# Substitutions in a minibinder against Gene product 88 domain-containing protein

The target is Gene product 88 domain-containing protein, from Actinomycetes.

Target sequence: MNRPRKLLTQNREMKAIGVWNWTLPAWAGRLPDGRTYNTCPSAGICAQACYARHGTYTWPVVKAKHEANLTFLLDDPTGWENTMRTELAAPKFRGGWIRIHDSGDFFTDSYLTAWLRICHARPDTKFYCYTKEVDRFRRLVEPDPPRNFLWVYSYGGTQDNALDPDVDRVADVFPRQRRDRRRRMEFPR

Starting binder sequence: DTEELKEELEEALAAFEANPESEEARGELVQVAFDTAVDIVMQNEDVDLSSENGKLLKKFAKEVLEYAKNGATPEQYISLGFMGIDLLERFQ

A model of the two together, with the target as the first chain:
């Protein structure tokens, strides 16, 4: 299971509104092959709340899916990028939304840059994320963001000091209490 | 999507039945069964695990992982394929 064929998944709620999800194992852990990982290096003390899952993510088969996703990305980042581009070529993604991770974060520059290339390659698809990687996004995204890529900085990370809610799109640690009336763009939660 | 997975699973099952010695056909069947298990679980997060459908889903998801890790007999792989098809119909 180290090379998933289909990278994007949906739950019922996402399916109803045309959203597809790319997910990694949350925060820190160990892969079945023994490697340790941290997909959320800027998560704060509340990292447990960010990755504490009770729904479908507690199923062993779903955990295996997320572990296979990370293993593919780590072992063959070029192959992962090509596979994602190929999957996104399907007509069902035109005009749709991709949630770039409901679990995990942009843990390296090269991983984020690969996503930015994917966004540019699929201008008819919309991408959105929540991230705690403020410094990385300030350097790599904010100077020239893809038109189809929307990001929100989530509080609860180690880089919260760099956030300015008067200019940044921001969200509370508990996304269900979002400040939606201040944002100027529409995207799924 | 359900219909897409059902078609893919039927195709992979038929290919394995035609050539049970093929490592490629076996691998494809297991992979499509894995995708099926993930999809059904994620679409049905409120499933009652004490229900007949919940018990079957749990058994299927467990067997997919078991067979992927440890292998199985040709009869077990074929049974896995039919279980996946049945579950796609039950959860549509």
């Amino acid at each position: 299971m180290n090379r998933p064929r289909k990278l994007l998944t949906q739950n019922r709620e996402m399916k109803a509104i045309g959203v597809w999800n790319w997910t990694l194992p949350a925060w820190a852990g160990r892969l079945p092959d023994g490697r340790t990982y941290n997909t959320c290096p800027s998560a704060g003390i509340c990292a447990q709340a960010c990755y504490a899952r009770h729904g479908t993510y507690t199923w062993p088969v779903v955990k295996a899916k997320h572990e296979a996703n990370l293993t593919f990305l780590l072992d063959d980042p070029t192959g992962w990028e090509n596979t994602m581009r190929t999957e996104l070529a399907a007509p069902k993604f035109r005009g749709g939304w991709i949630r770039i991770h409901d679990s995990g974060d942009f843990f390296t520059d090269s991983y984020l840059t690969a996503w930015l290339r994917i966004c540019h390659a699929r201008p008819d698809t919309k991408f959105y994320c929540y991230t705690k990687e403020v410094d990385r996004f300030r350097r790599l995204v904010e100077p020239d963001p893809p038109r189809n890529f929307l990001w929100v900085y989530s509080y609860g990370g180690t880089q919260d000091n760099a956030l300015d809610p008067d200019v940044d799109r921001v969200a509370d640690v508990f996304p269900r209490q979002r400040r939606d009336r201040r944002r100027r763009m529409e995207f799924p939660r | 999507d359900t219909e897409e997975l059902k078609e893919e699973l039927e195709e992979a099952l038929a290919a394995f039945e035609a050539n049970p010695e093929s490592e490629e056909a076996r691998g494809e069947l297991v992979q499509v069964a894995f995708d099926t298990a993930v999809d059904i679980v994620m679409q049905n997060e409120d499933v009652d695990l004490s229900s007949e459908n919940g018990k079957l889903l749990k058994k299927f998801a467990k067997e997919v992982l078991e067979y992927a890790k440890n292998g199985a007999t040709p009869e077990q792989y074929i049974s896995l394929g039919f279980m996946g098809i049945d579950l796609l119909e039950r959860f549509q």

All structures and binding effects here are computed rather than measured, and may be mistaken.

## Methionine 42 to glutamate

With methionine 42 changed to glutamate, the mutant probably binds less strongly than the starting design, the current lead. On binder helix 2, Met42 rests against target Thr9 and Gln10, whereas glutamate touches target Asn11 instead. This spot may prefer a flexible, nonpolar side chain to a charge.

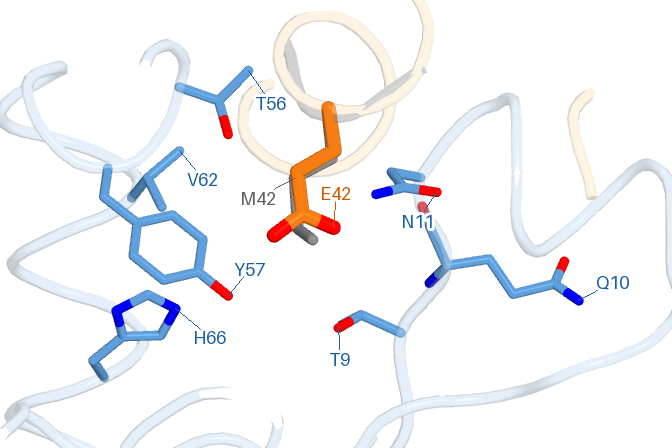
Methionine 42 (gray) to glutamate (orange), with target residues including Thr9, Gln10 and Asn11 in blue. In every panel, a dashed line is a polar contact in that particular model; the text follows the consensus of the predictions, so the two can differ.

## Methionine 42 to glutamate, asparagine 44 to histidine

With methionine 42 to glutamate and asparagine 44 to histidine together, predicted binding deteriorates. Binder Glu42 hydrogen-bonds to target Thr9, but His44, in the loop after helix 2, loses asparagine's hydrogen bond to target Arg12. Neither substitution is kept.

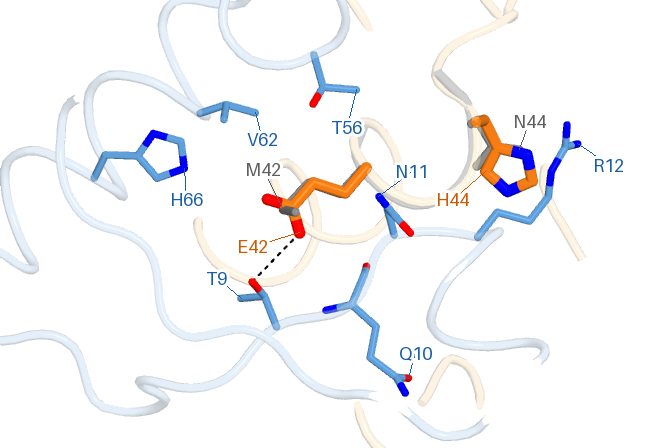
Methionine 42 to glutamate and asparagine 44 to histidine, near target Thr9, Asn11 and Arg12.

## Aspartate 35 to glutamate

The aspartate 35 to glutamate mutant is modelled as binding much like the current lead, which stays. The longer helix 2 side chain exchanges a salt bridge with target Arg5 for contact with target Lys6. Binder Glu8 also loses its bridge to that arginine, so these pairings appear dispensable here.

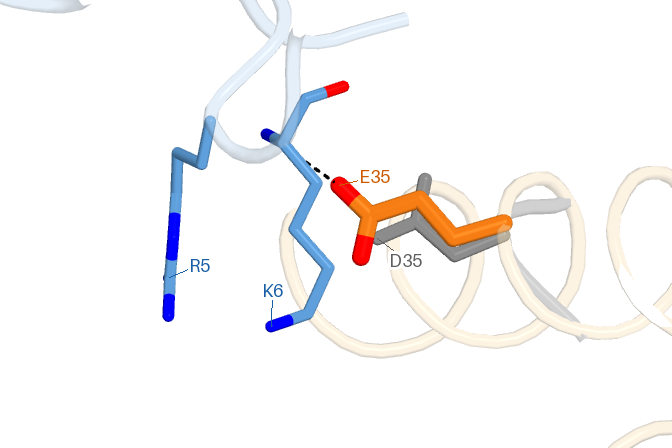
Aspartate 35 to glutamate, beside target Arg5 and Lys6.

## Glutamine 31 to lysine, aspartate 39 to glutamate

Glutamine 31 to lysine with aspartate 39 to glutamate is probably a neutral change, and is not adopted. On binder helix 2, Lys31 lies against target Arg5 as glutamine does, while neither acid at position 39 makes lasting contact with the target.

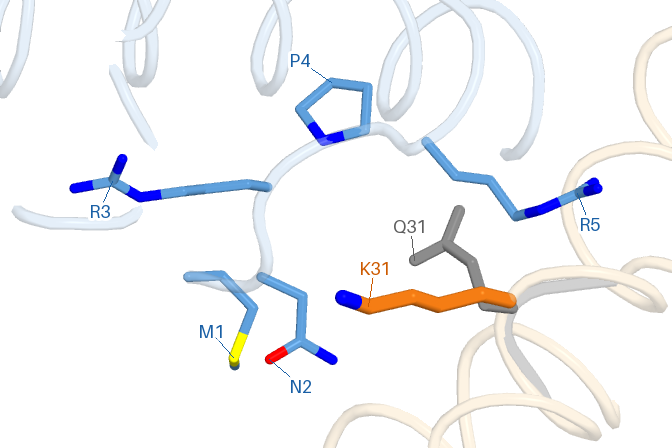
Glutamine 31 to lysine, with target Met1 through Arg5.

## Valine 41 to methionine

Valine 41 to methionine brings a predicted loss in binding and is dropped. Late in binder helix 2, Val41 sits among target Thr56, Trp59 and Val62. Methionine meets target Trp59 and Val61, and binder Leu57 loses touch with that tryptophan, suggesting that the longer side chain crowds the site.

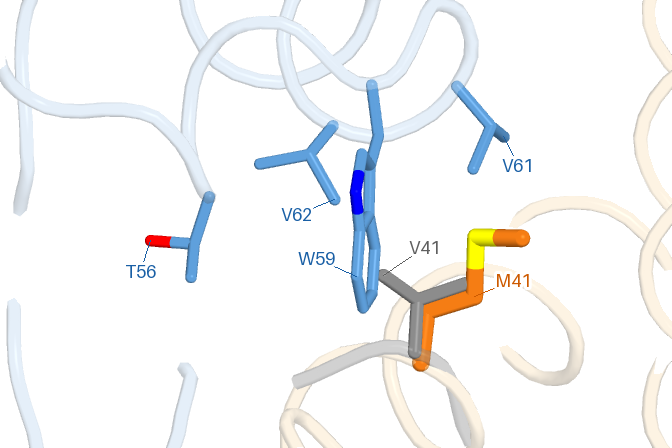
Valine 41 to methionine, with target Thr56, Trp59, Val61 and Val62.

## Valine 41 to alanine

The valine 41 to alanine mutant is expected to bind more strongly, and becomes the current lead. Alanine gives up valine's packing, but its backbone hydrogen-bonds to target Thr56. Binder Met42 leaves target Gln10 and reaches target Tyr57 and His66, while binder Glu45 meets target His54. A small side chain may let this segment settle closer, which also fits methionine's poorer showing at position 41.

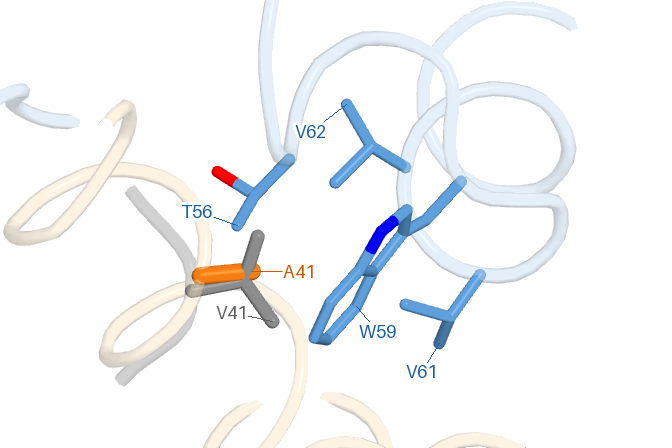
Valine 41 to alanine, with target Thr56, Trp59, Val61 and Val62.

## Phenylalanine 34 to alanine

The phenylalanine 34 to alanine mutant probably binds about as strongly as the current lead, which is retained. From helix 2, the ring touches target Met1, Val61, Ala64 and Lys65; alanine keeps only Met1. New links may compensate: binder Glu28 forms a salt bridge with target Arg5, and binder Gln31 hydrogen-bonds to the backbone of target Arg3.

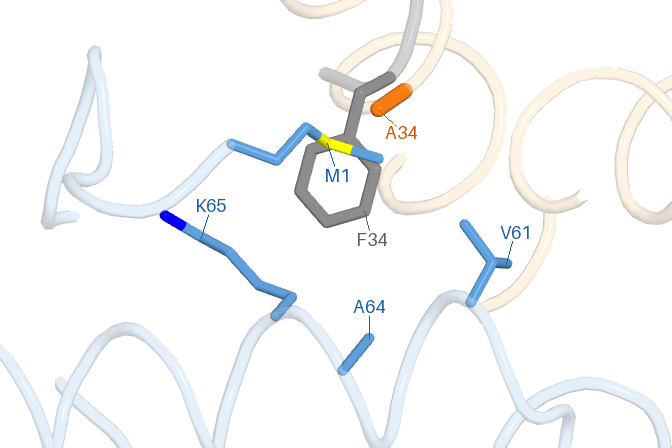
Phenylalanine 34 to alanine, with target Met1, Val61, Ala64 and Lys65.

## Methionine 42 to glutamate, glutamate 45 to proline

Combining methionine 42 to glutamate with glutamate 45 to proline worsens computed binding, so neither is kept. In the binder loop, Pro45 preserves the backbone hydrogen bond to target Thr56 but trades target His54 for Arg12. Binder Glu42 hydrogen-bonds to target His66 and leaves target Thr9, while binder Gln43 loses its bond to target Gln10. The cost of partly burying a charge could explain why every Glu42 mutant fares worse, though proline may contribute here.

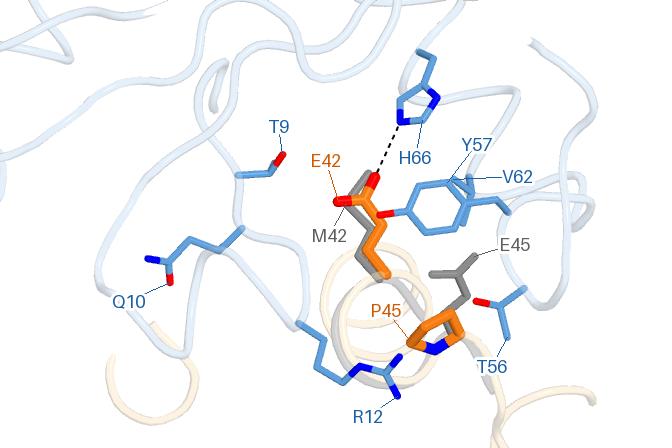
Methionine 42 to glutamate and glutamate 45 to proline, near target Arg12, Thr56, Tyr57 and His66.

## Glutamate 8 to aspartate, alanine 68 to leucine

The mutant carrying glutamate 8 to aspartate and alanine 68 to leucine is predicted to be a stronger binder, and becomes the current lead. On binder helix 1, Asp8 keeps the salt bridge to target Arg5 but not Lys6, and binder Glu28 gains one to that arginine. On binder helix 3, Ala68 contacts target Met1, whereas leucine only grazes target Met1 and Asn2. These contacts do not clearly explain the gain.

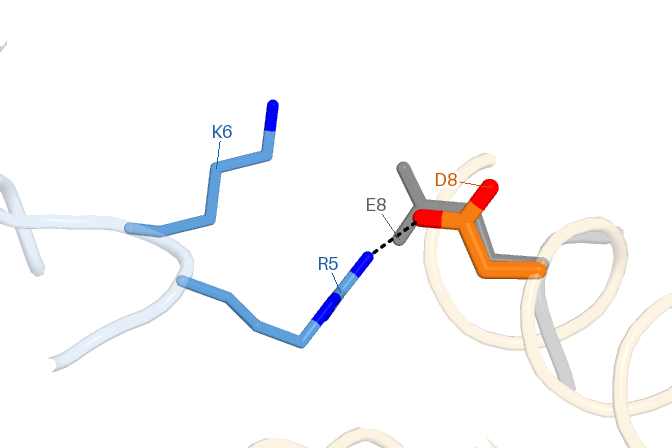
Glutamate 8 to aspartate, beside target Arg5 and Lys6.

## Aspartate 8 to glutamate, glutamine 31 to methionine

Aspartate 8 to glutamate with glutamine 31 to methionine probably makes a better binder, and both enter the current lead. Binder Glu8 again reaches target Lys6. Binder Met31 replaces a hydrogen bond to target Asn2 with packing and stays against target Arg5, whose long aliphatic stem may suit it. Binder Gln43 and Asn44 also gain hydrogen bonds to target Arg12. Either substitution could be responsible.

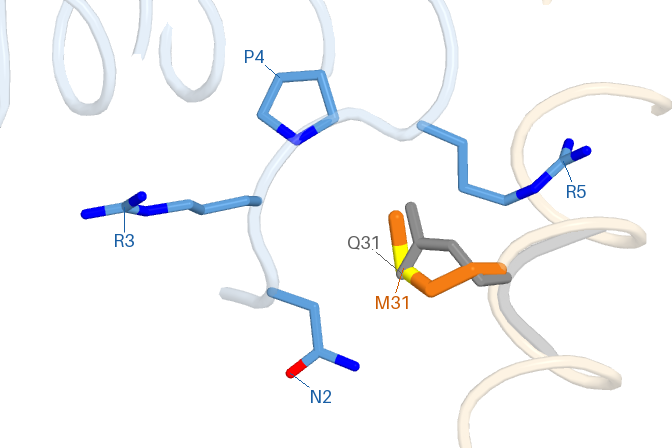
Glutamine 31 to methionine, with target Asn2 through Arg5.

## Leucine 49 to methionine

Leucine 49 to methionine causes a large loss in modelled binding and is discarded. Either side chain touches target Trp59 from the binder loop, but with methionine, binder Ala41 loses its bond to target Thr56 and binder Glu45 leaves target His54. Contacts gained elsewhere apparently fail to compensate. Leucine's branched shape may help position the loop.

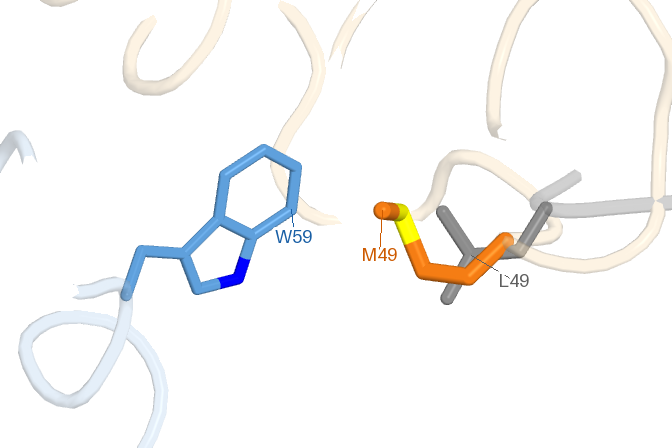
Leucine 49 to methionine, beside target Trp59.

## Glutamine 43 to glutamate

The glutamine 43 to glutamate mutant is expected to bind on par with the current lead, which stays. At the end of binder helix 2, glutamate exchanges a hydrogen bond to the backbone of target Gln10 for a salt bridge with target Lys15, seemingly an even trade. Contacts with target Asn11 and Arg12 persist.

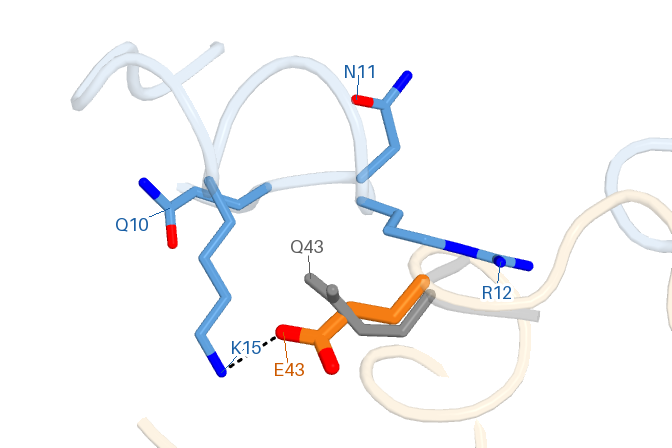
Glutamine 43 to glutamate, with target Gln10, Asn11, Arg12 and Lys15.

## Methionine 31 to glutamine, alanine 61 to valine

With methionine 31 to glutamine and alanine 61 to valine, the mutant is predicted to bind far less strongly and is set aside. Binder Gln31 recovers its hydrogen bond to target Asn2. On binder helix 3, valine touches target Trp59 and Val61 as alanine does, but binder Ala41 loses its bond to target Thr56. Added bulk, the missing methionine or both may be to blame.

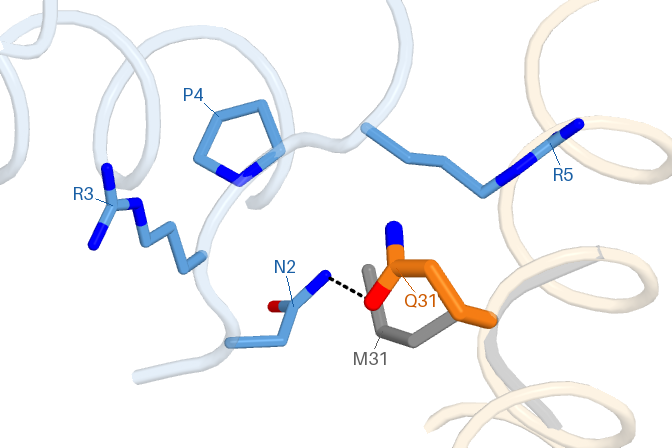
Methionine 31 to glutamine, with target Asn2 through Arg5.

## Methionine 31 to lysine

Methionine 31 to lysine probably makes a much worse binder, so methionine stays. Lysine still touches target Arg5 and hydrogen-bonds to the backbone of target Arg3, yet binder Ala41 and Glu45 lose their bonds to target Thr56. Given lysine's earlier resemblance to glutamine, the loss may reflect missing nonpolar packing more than charge repulsion.

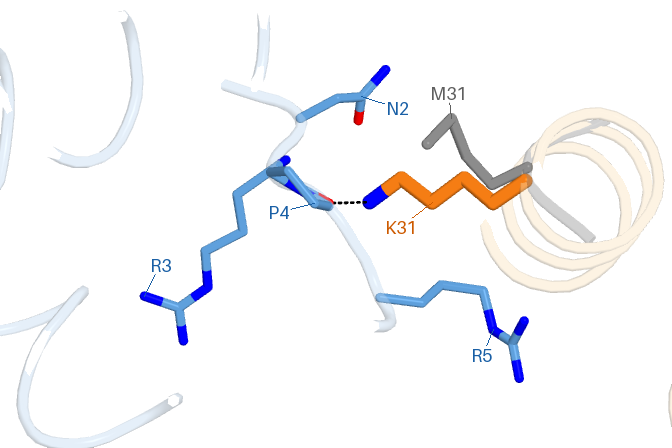
Methionine 31 to lysine, with target Asn2 through Arg5.

## Asparagine 44 to phenylalanine

The asparagine 44 to phenylalanine mutant is modelled as a weaker binder and is not kept. The ring only brushes target Arg12 and cannot supply asparagine's hydrogen bond. Neighbouring binder Glu45 loses its backbone bond to target Thr56 and its contacts with target His54 and Tyr57, suggesting a displaced loop.

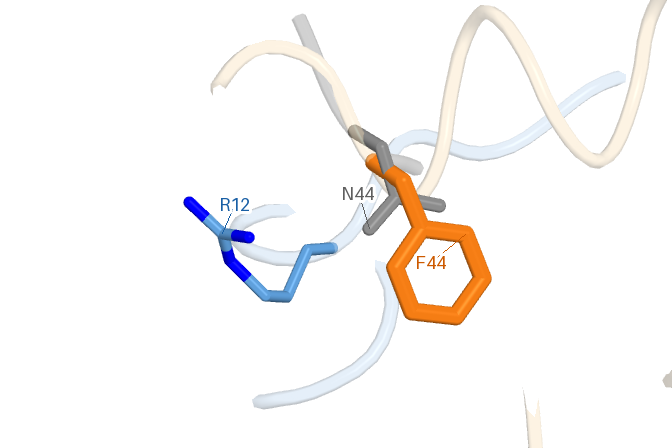
Asparagine 44 to phenylalanine, beside target Arg12.

## Glutamate 45 to tryptophan

Glutamate 45 to tryptophan is predicted to weaken binding, and the current lead stands. Tryptophan hydrogen-bonds to target Glu13 and, through its backbone, to target Trp59. However, it gives up target His54, Tyr57 and the backbone bond to Thr56, while binder Asn44 releases target Arg12. The bulky ring may force the loop into a poorer fit.

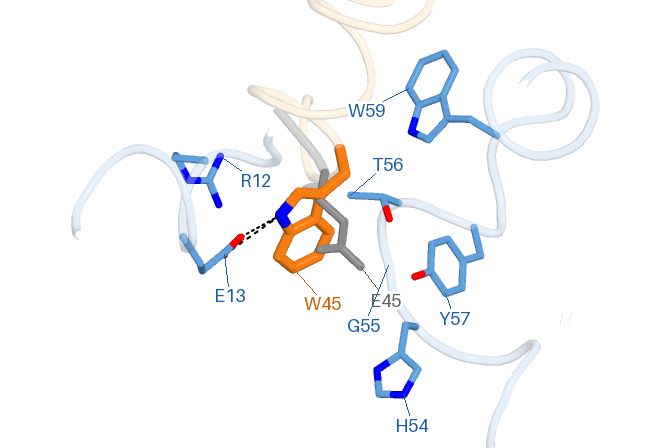
Glutamate 45 to tryptophan, near target Glu13, His54, Thr56, Tyr57 and Trp59.

## The resulting design and what the target favors

The best design overall differs from the start by glutamine 31 to methionine, valine 41 to alanine and alanine 68 to leucine. It is predicted to bind far better than the starting design, with a confidently modelled interface.

Final binder sequence: DTEELKEELEEALAAFEANPESEEARGELVMVAFDTAVDIAMQNEDVDLSSENGKLLKKFAKEVLEYLKNGATPEQYISLGFMGIDLLERFQ

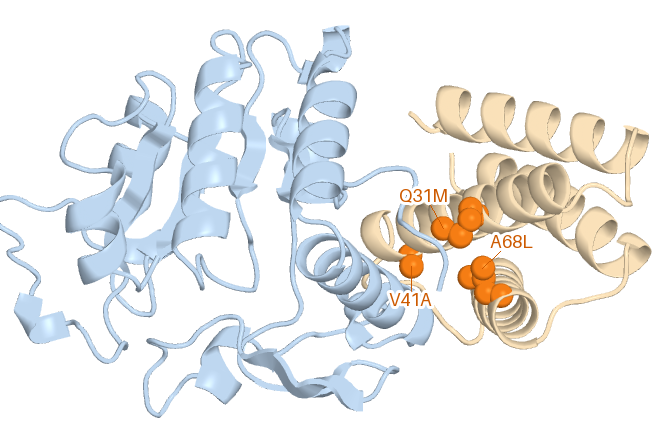
The final complex, with the target pale blue, the binder pale orange and side chains that differ from the start as orange spheres.

Near the target's basic N-terminus, the predictions favor methionine at binder position 31, against target Asn2 and Arg5. Binder Glu4, Glu8, Glu28 and Asp35 supply complementary charge, although individual salt bridges appear negotiable. Binder Leu68 meets target Met1, with its own contribution unresolved, and binder Phe34 can give way to alanine.

Around target Thr56, they favor a small alanine at binder position 41, methionine at 42, glutamine or glutamate at 43, a hydrogen-bonding asparagine at 44 and glutamate at 45. The target's nonpolar Trp59 to Val61 stretch is covered by binder Leu49, Leu57, Lys58, Ala61 and Leu65.

On the binder, the predictions disfavor lysine in place of Met31, methionine at 41 or 49, glutamate at 42, large aromatics at 44 or 45, and possibly valine at 61. Every mutant with a large predicted loss lacks the hydrogen bond from the backbone of binder Ala41 to target Thr56, so that geometry looks especially worth preserving.